Biochemist: The target is a type II toxin-antitoxin system RelE/ParE family toxin from Polyangium.

Target sequence: MRVELLSEARSELQAAAHWYDEQQPGLGDEFVGAVSRVIESVRKTPAAFPVWPGTEGGPTLIRRALVDRFPYAVAFEVHAECVLVLGIPHTRRHPLYWFKRAF

Starting nanobody, numbered sequentially: QVQLVESGGGLVQPGGSLRLSCVDSRSNFILYDSNWYRQAPGKERELVAALANYRSTNYADSVKGRFTISRDNAKNTVYLQMRDLKPEDTAVYYCNLENRISDEPDPWGQGTQVTVSS

Predicted structure:
Amino acid sequence: MRVELLSEARSELQAAAHWYDEQQPGLGDEFVGAVSRVIESVRKTPAAFPVWPGTEGGPTLIRRALVDRFPYAVAFEVHAECVLVLGIPHTRRHPLYWFKRAF
Amino acid sequence: QVQLVESGGGLVQPGGSLRLSCVDSRSNFILYDSNWYRQAPGKERELVAALANYRSTNYADSVKGRFTISRDNAKNTVYLQMRDLKPEDTAVYYCNLENRISDEPDPWGQGTQVTVSS
Repeated sequence: MRVELLSEARSELQAAAHWYDEQQPGLGDEFVGAVSRVIESVRKTPAAFPVWPGTEGGPTLIRRALVDRFPYAVAFEVHAECVLVLGIPHTRRHPLYWFKRAF
Repeated sequence: QVQLVESGGGLVQPGGSLRLSCVDSRSNFILYDSNWYRQAPGKERELVAALANYRSTNYADSVKGRFTISRDNAKNTVYLQMRDLKPEDTAVYYCNLENRISDEPDPWGQGTQVTVSS
């Protein structure tokens, strides 16, 4: 099963990684690594991850996977042939701003 | 379908410079580590440069200080800046992206020819 990122999710990942690297050289790579590990877990067992609270009224099941050591989450849907990542939001900012991407 | 497209090669005099590019159309490009390899006629393909996203680079001793690997995640592109080129750098250059989170191997592209001669 392949993993695809929406353009907004790619932009969020890139922006966060760049910001962390500006704070401390190498921290951006640690962040990308943590996201990559979470995405691999999602790819293997996507149904093991809970539905994102507050998104139950949408057209699809949107699930949440927390990123280790960083205050970020991966918002994703499961399709027949791929996992679609809708966003990589900061857990303490603007909840569900990415939810409209599911429509 | 994965398509890695290398470009930027050519004929150059010793001491010259070239910048190679490798474009990948996949949406998860940012999750890959980047490598450049080269293969001279009659020789095995060898690693030239590696870049682990935002982290450390690794270079073959023969190119250290002359070649620089970089990437532009917005353009899904990996670069190899080659300076002070020598006849020994003559080879077909290939990019290769390592996926840290999938066991699907990337296919090799066609490569781009670099020829260094006076």

Structural biologist: Nothing here is measured; all structures and effects on binding are computed.

Biochemist: Round one mutates the binder with S27Q, A52T and I101R. S27 contacts target E4, L5 and R10, A52 grazes D29, and I101 rests on S36 and E40. A colleague thinks this binds more poorly. Do the predictions agree?

Structural biologist: Yes, predicted binding is weaker, and the starting design remains the incumbent. No reliable pose emerges, so the cause is unclear.

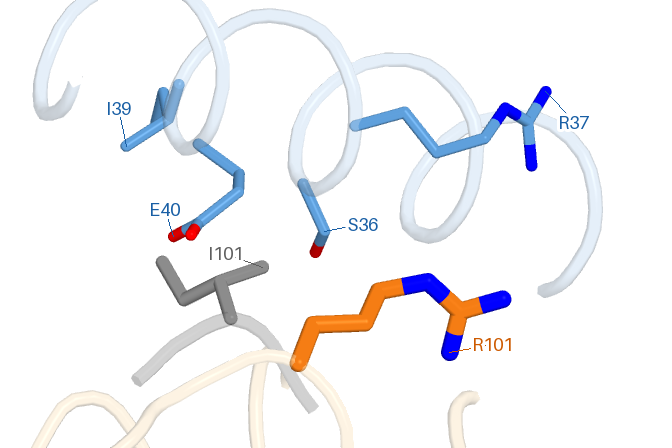
I101R near target S36, R37 and E40, laid onto the earlier pose, with the old side chain gray, the new orange and target residues blue. The close-ups each come from a single predicted structure, whose polar contacts are dashed; some don't hold up in repeat predictions, and the text doesn't count them.

Biochemist: Next are A52S, Y54F and R55K. A52 grazes target D29, Y54 lies against A17, D29 and V32, and R55 contacts D29. Characterise the outcome.

Structural biologist: Predicted binding improves, making this the incumbent. S52 hydrogen-bonds to target D29, K55 forms a salt bridge with D21, and F54 extends its packing to H18, D21 and G28. Polar partners for the acids and a broadly seated ring plausibly share the credit.

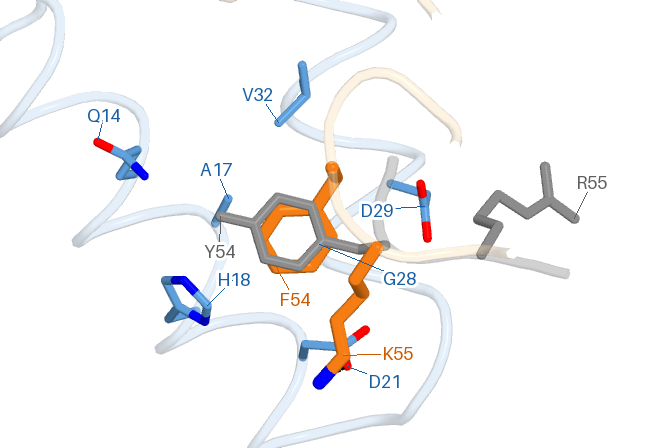
Y54F and R55K beside target A17, H18, D21, G28, D29 and V32.

Biochemist: Now N28D and I101F. N28 hydrogen-bonds to the backbone of target V3, and I101 touches S36, R37 and E40. Is binding gained or reduced?

Structural biologist: Gained, by a large predicted margin, and both mutations carry forward. D28 pairs with target R43, which binder D103 releases. F101 also reaches target G33, and binder N99 gains a hydrogen bond to E40. Glycine probably leaves room for a flat ring on the helix, though neither mutation is tested alone.

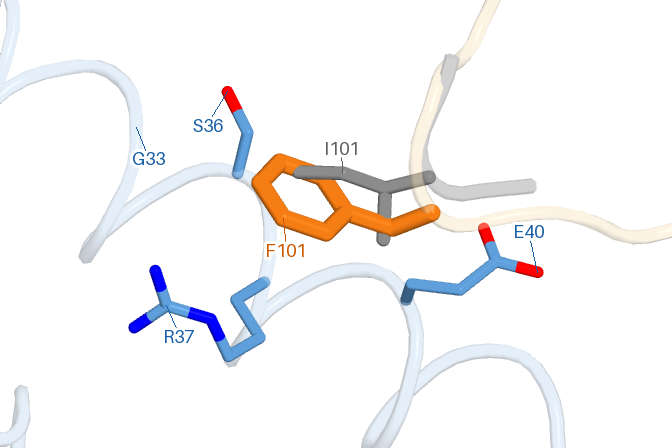
I101F against target G33, S36, R37 and E40.

Biochemist: Take S27R, S52P and S56N. S27 contacts target V3, E4 and R10, while S52 and S56 hydrogen-bond to D29. Is this worth pursuing?

Structural biologist: No, predicted binding is far worse, with no trustworthy pose. Proline cannot supply serine's hydrogen bond, which may contribute.

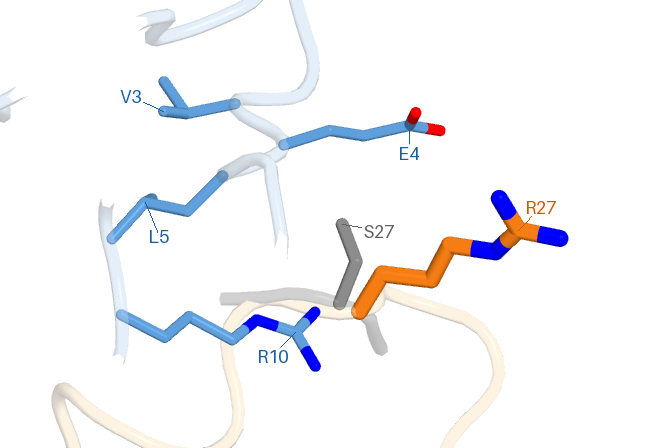
S27R near target V3, E4, L5 and R10.

Biochemist: With D28H, S52T and S56N, the residues replaced pair with target R43 and, for both serines, bond to D29. Should binding hold, rise or fall?

Structural biologist: It is expected to fall sharply. T52 keeps its bond, but N56 only brushes target D29, and H28 trades the salt bridge for a bond to V3's backbone. Binder N99 also loses E40. The weakened polar network probably explains it.

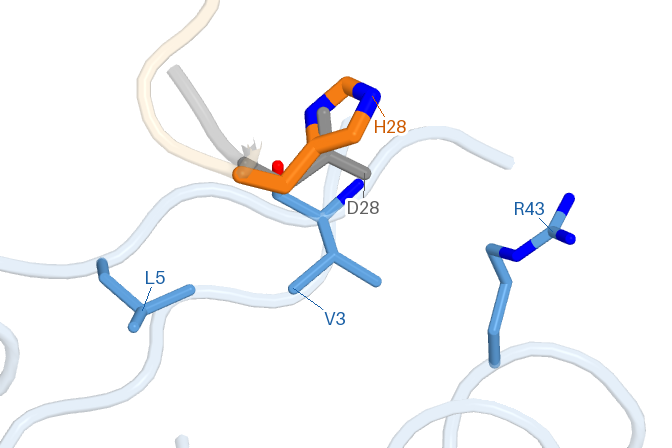
D28H near target V3, L5 and R43.

Biochemist: F54Y comes with R100Q. F54 covers the target patch from A17 to V32, and R100 skims G33. My colleague suspects weaker binding. Is that the prediction?

Structural biologist: Yes, much weaker. Q100 hydrogen-bonds to target S36, but Y54 leaves the patch for E30. Tyrosine occupies that patch in the starting design, so the hydroxyl alone is an unlikely explanation.

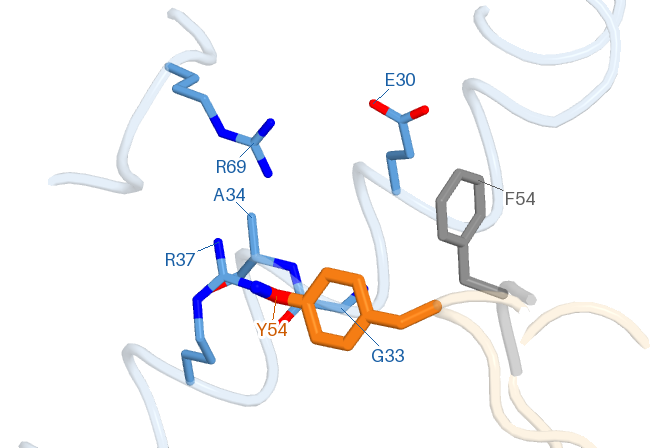
F54Y near target E30, G33 and R37, with the old binder laid onto the new pose.

Biochemist: This round combines N53F and F54Y. N53 touches target V32 and hydrogen-bonds to S36, while F54 covers its patch. How would you describe the result?

Structural biologist: Predicted binding is impaired. Y54 holds the patch, but the pose shifts, F53 lies against target L13, Q14 and V32, and binder D28 loses R43. The new packing apparently fails to repay that disruption.

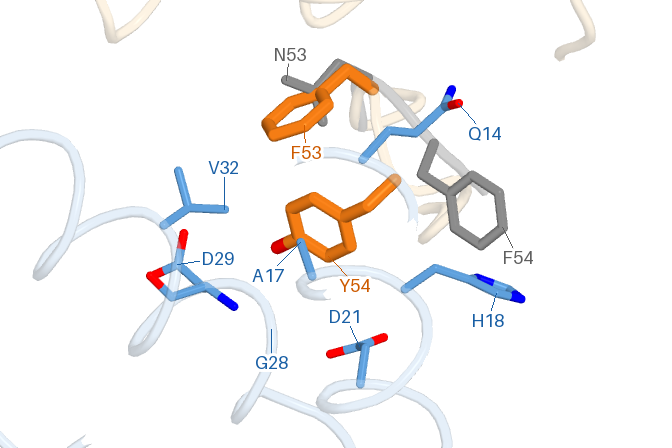
F54Y and N53F near target Q14, A17, H18 and V32, with the old binder laid onto the new pose.

Biochemist: Consider L31F, S52T and F101K. L31 sits on target S36 and I39, S52 bonds to D29, and F101 spans G33 to E40. Gain or loss?

Structural biologist: A large predicted loss, without a dependable pose. Lysine gives up the flat ring and brings positive charge near target R37, either of which could hurt.

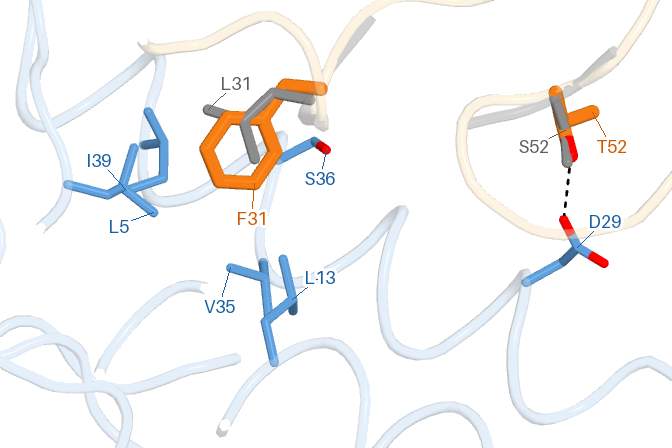
L31F and S52T near target D29, S36 and I39.

Biochemist: S27R and F54R replace the serine beside target V3, E4 and R10, and the ring over A17 and V32. Does the pair merit pursuing?

Structural biologist: No, modelled binding is far poorer, and the pose is uncertain. Arginine may be too bulky at 27 or a poor substitute for aromatic packing at 54.

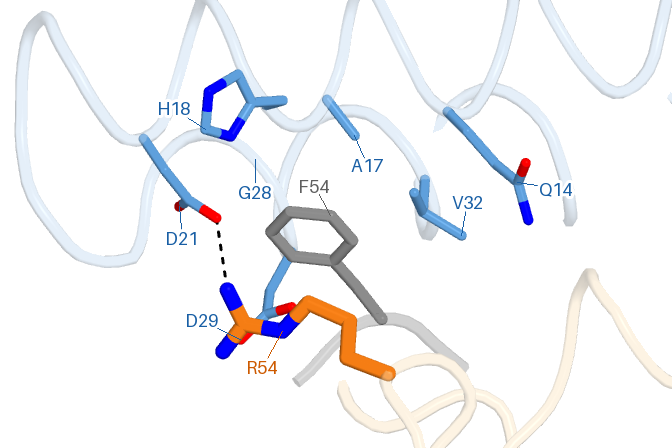
F54R near target A17, H18, D21 and V32.

Biochemist: Then D28N, K55G and F101H. D28 pairs with target R43, K55 with D21, and F101 lies over G33 and R37. Is binding expected to be kept, gained or lost?

Structural biologist: Much of it is likely lost. No convincing pose appears, perhaps because both salt-bridging residues go while the ring becomes more polar.

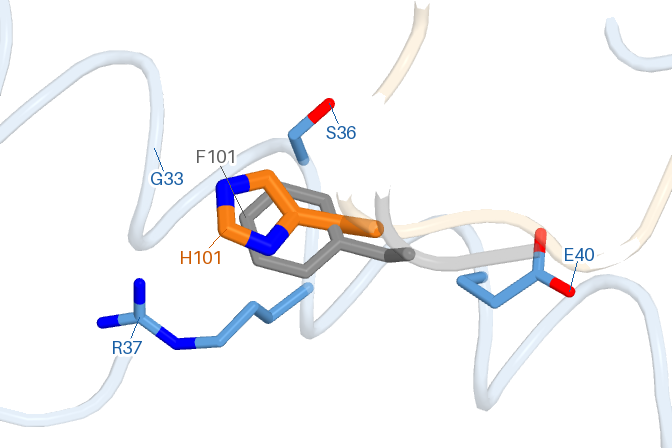
F101H near target G33, S36, R37 and E40.

Biochemist: Next come N53M, K55R and S56Y. N53 contacts target V32 and S36, K55 pairs with D21, and S56 bonds to D29. Is my colleague justified in expecting poorer binding?

Structural biologist: Yes, far poorer by prediction, with no settled pose. Arginine keeps the charge, so crowding around target D29 by the larger residues is one guess.

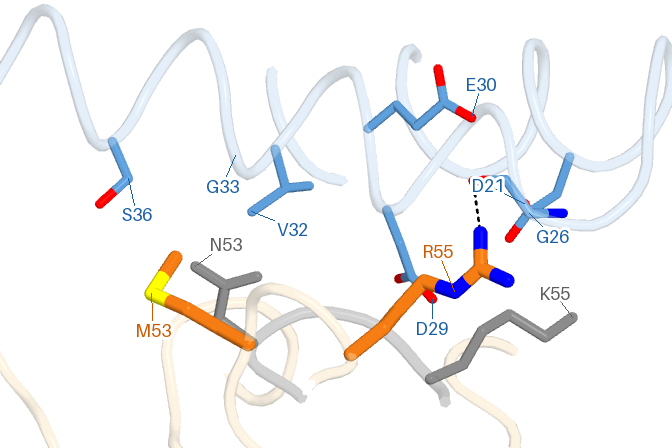
N53M and K55R near target D21, D29, V32 and S36.

Biochemist: Now F101L and S102D. F101 covers target G33, S36, R37 and E40, and S102 just reaches E40. Characterise this one.

Structural biologist: Predicted binding is badly impaired. L101 retains only target R37 and E40, D102 makes no lasting contact, and binder D28 loses R43. Leucine seems to cover too little helix, and target E40 may repel the aspartate.

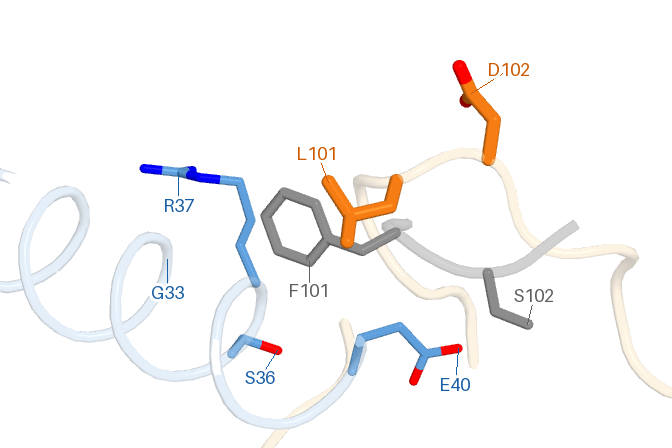
F101L and S102D near target G33, S36, R37 and E40.

Biochemist: What about L31N, S52K and F101Y? L31 rests on target S36 and I39, S52 bonds to D29, and F101 lies over G33. Is binding gained or reduced?

Structural biologist: Greatly reduced in the prediction, with no credible pose. Asparagine probably suits target I39 poorly, and lysine may not fit serine's space. Tyrosine's part cannot be separated.

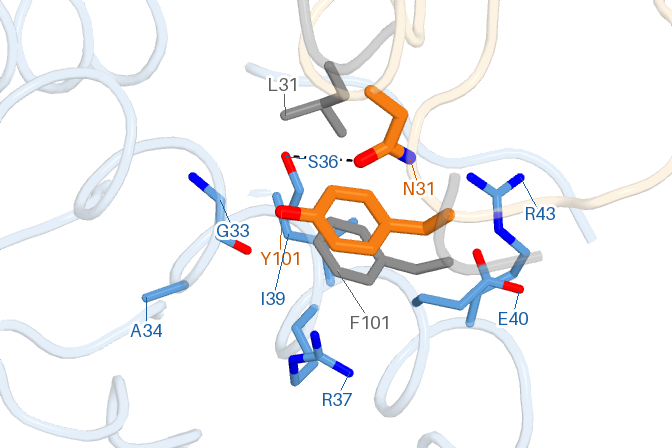
F101Y and L31N near target G33, S36, R37 and I39.

Biochemist: N53R and S56A replace residues that hydrogen-bond to target S36 and D29, respectively. Are they worth taking further?

Structural biologist: No, computed binding is far worse, and the binder finds no clear placement. Alanine lacks a hydroxyl for target D29, and arginine may sit badly against V32.

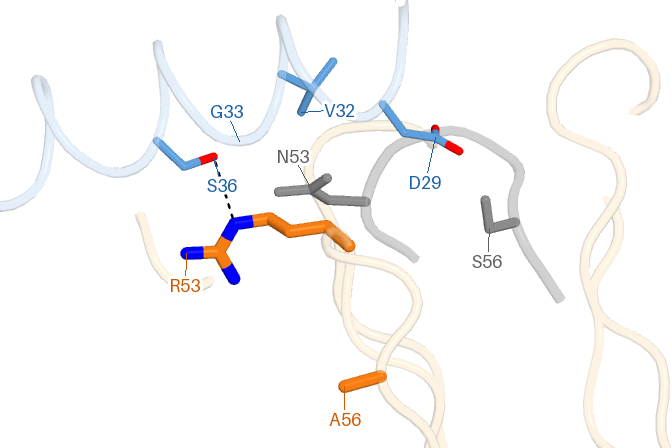
N53R and S56A near target D29, V32, G33 and S36.

Biochemist: Take L31W and R100T. L31 nestles against target S36 and I39, and R100 skims G33. Should binding hold, rise or fall?

Structural biologist: It is predicted to fall steeply, leaving no reliable pose. Tryptophan may overfill leucine's site, although R100T could also matter.

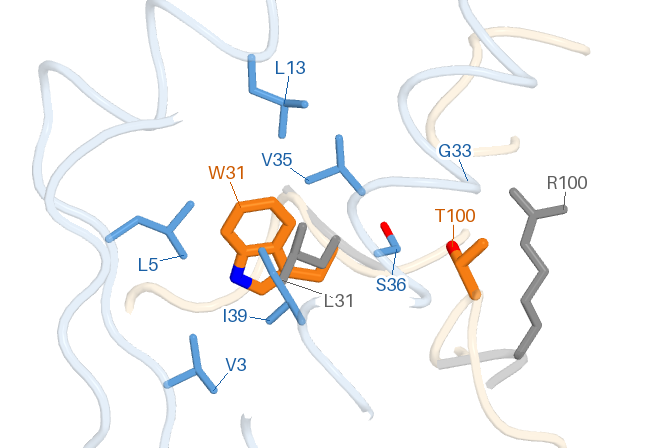
L31W and R100T near target G33, S36 and I39, laid onto the earlier pose.

Biochemist: Here are S52L, S56P and F101L. Both serines bond to target D29, and F101 spans G33 to E40. My colleague expects weaker binding. What do the predictions say?

Structural biologist: They agree, by a wide margin, and give no firm pose. Neither leucine nor proline can replace the hydroxyls beside target D29, a plausible cause alongside the lost ring.

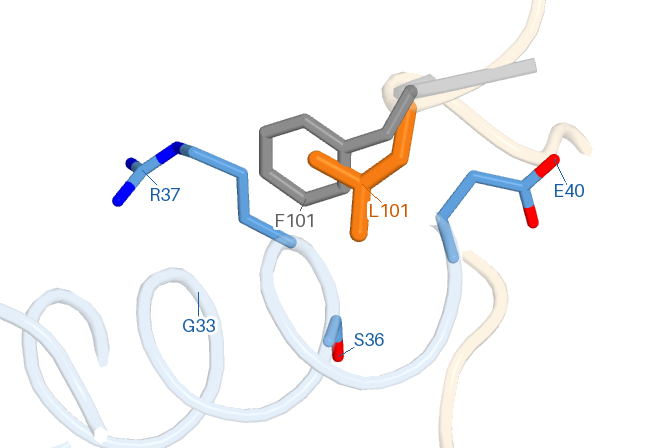
F101L near target G33, S36, R37 and E40, laid onto the earlier pose.

Biochemist: Now D33Q, N53F and E98S. Binder D33 and E98 make no lasting target contact, while N53 touches target V32 and bonds to S36. Describe the outcome.

Structural biologist: Predicted binding improves, and this replaces the round-three incumbent. F53 lies across target V32, G33 and S36. Binder L31 gains a backbone bond to S36, and F54 and K55 to D29, though K55 loses D21. Q33 and S98 make no steady contact, but removing two acids may help near an acidic target surface. N53F also appears in round seven's predicted loss, so its effect seems to depend on its companions.

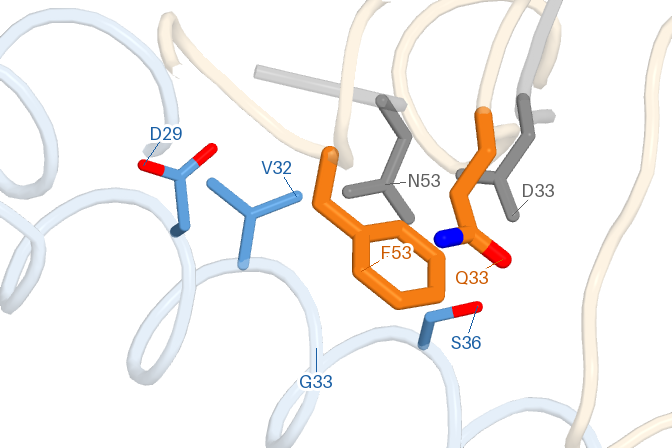
N53F and D33Q near target D29, V32, G33 and S36.

Biochemist: Next are D28N, F53N and F54Y. D28 pairs with target R43, F53 covers V32, G33 and S36, and F54 spans A17 to D29. Is binding gained or reduced?

Structural biologist: Reduced, the model predicts. Y54 keeps the patch and binder K55 regains D21, but N28 bonds to target V3 in place of R43, and N53 no longer covers G33. Binder N99 loses its bonds to S36 and E40, while D103 pairs with R43 but approaches the like-charged E40. The costs apparently outweigh the gains.

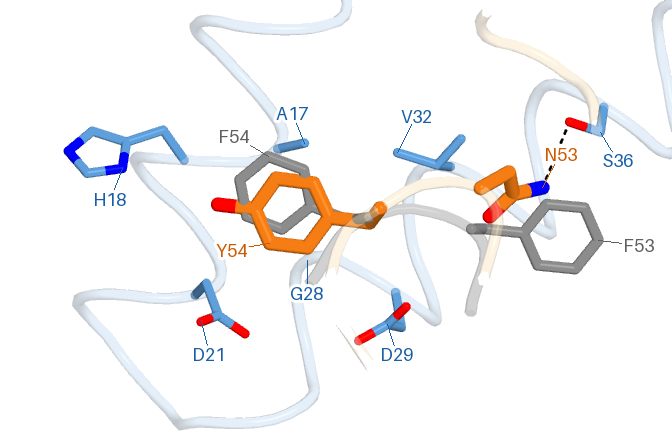
F54Y and F53N near target A17, H18, D21, V32 and S36.

Biochemist: Consider Y32F, N99Y and D103E. Y32 brushes target R43, N99 hydrogen-bonds to S36 and E40, and D103 pairs with K44. Is this worth pursuing?

Structural biologist: No, predicted binding is far worse, with no dependable pose. The other two mutations are conservative, so replacing the small bonding N99 with bulky tyrosine is my leading suspect.

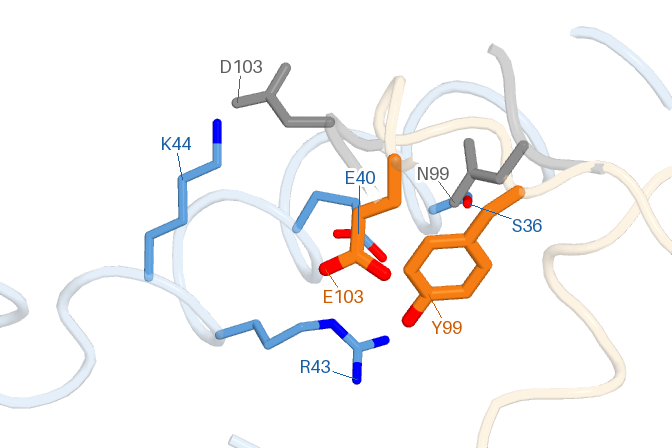
N99Y and D103E near target S36, E40, R43 and K44, laid onto the earlier pose.

Biochemist: Which design comes out best?

Structural biologist: Round seventeen's, with a confidently modelled interface and far better predicted binding than the start. It carries N28D, D33Q, A52S, N53F, Y54F, R55K, E98S and I101F.

Final sequence: QVQLVESGGGLVQPGGSLRLSCVDSRSDFILYQSNWYRQAPGKERELVAALSFFKSTNYADSVKGRFTISRDNAKNTVYLQMRDLKPEDTAVYYCNLSNRFSDEPDPWGQGTQVTVSS

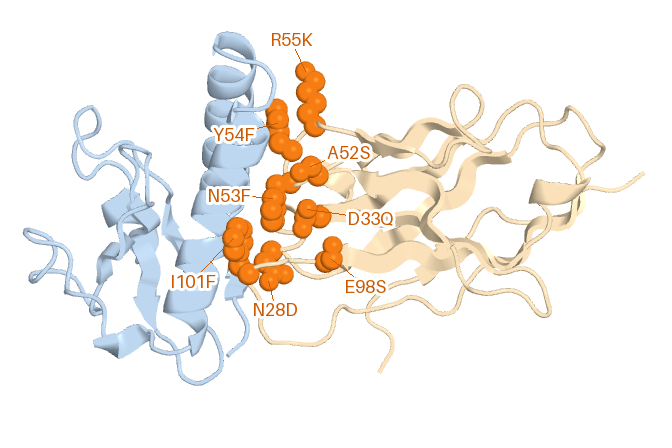
The final complex, target pale blue and binder pale orange, with side chains that differ from the start as orange spheres.

Biochemist: What does this target want from a binder?

Structural biologist: The predictions favor phenylalanines at binder positions 53 and 101, lying over the target helix around G33 and S36, and at 54, against A17, H18 and G28. Aliphatic I30 and L31 cover target L13 and I39. Small polar residues suit the hydrogen-bonding sites: S27 by target L5 and R10, serines 52 and 56 around D29, and N99 at S36 and E40. Acidic D28 and D103 meet target R43 and K44.

The predictions disfavor variants that put bulk or proline at those serines, change L31, neutralise D28, or replace F54 or F101, even with tyrosine. Every round combines mutations, so these preferences remain inferences.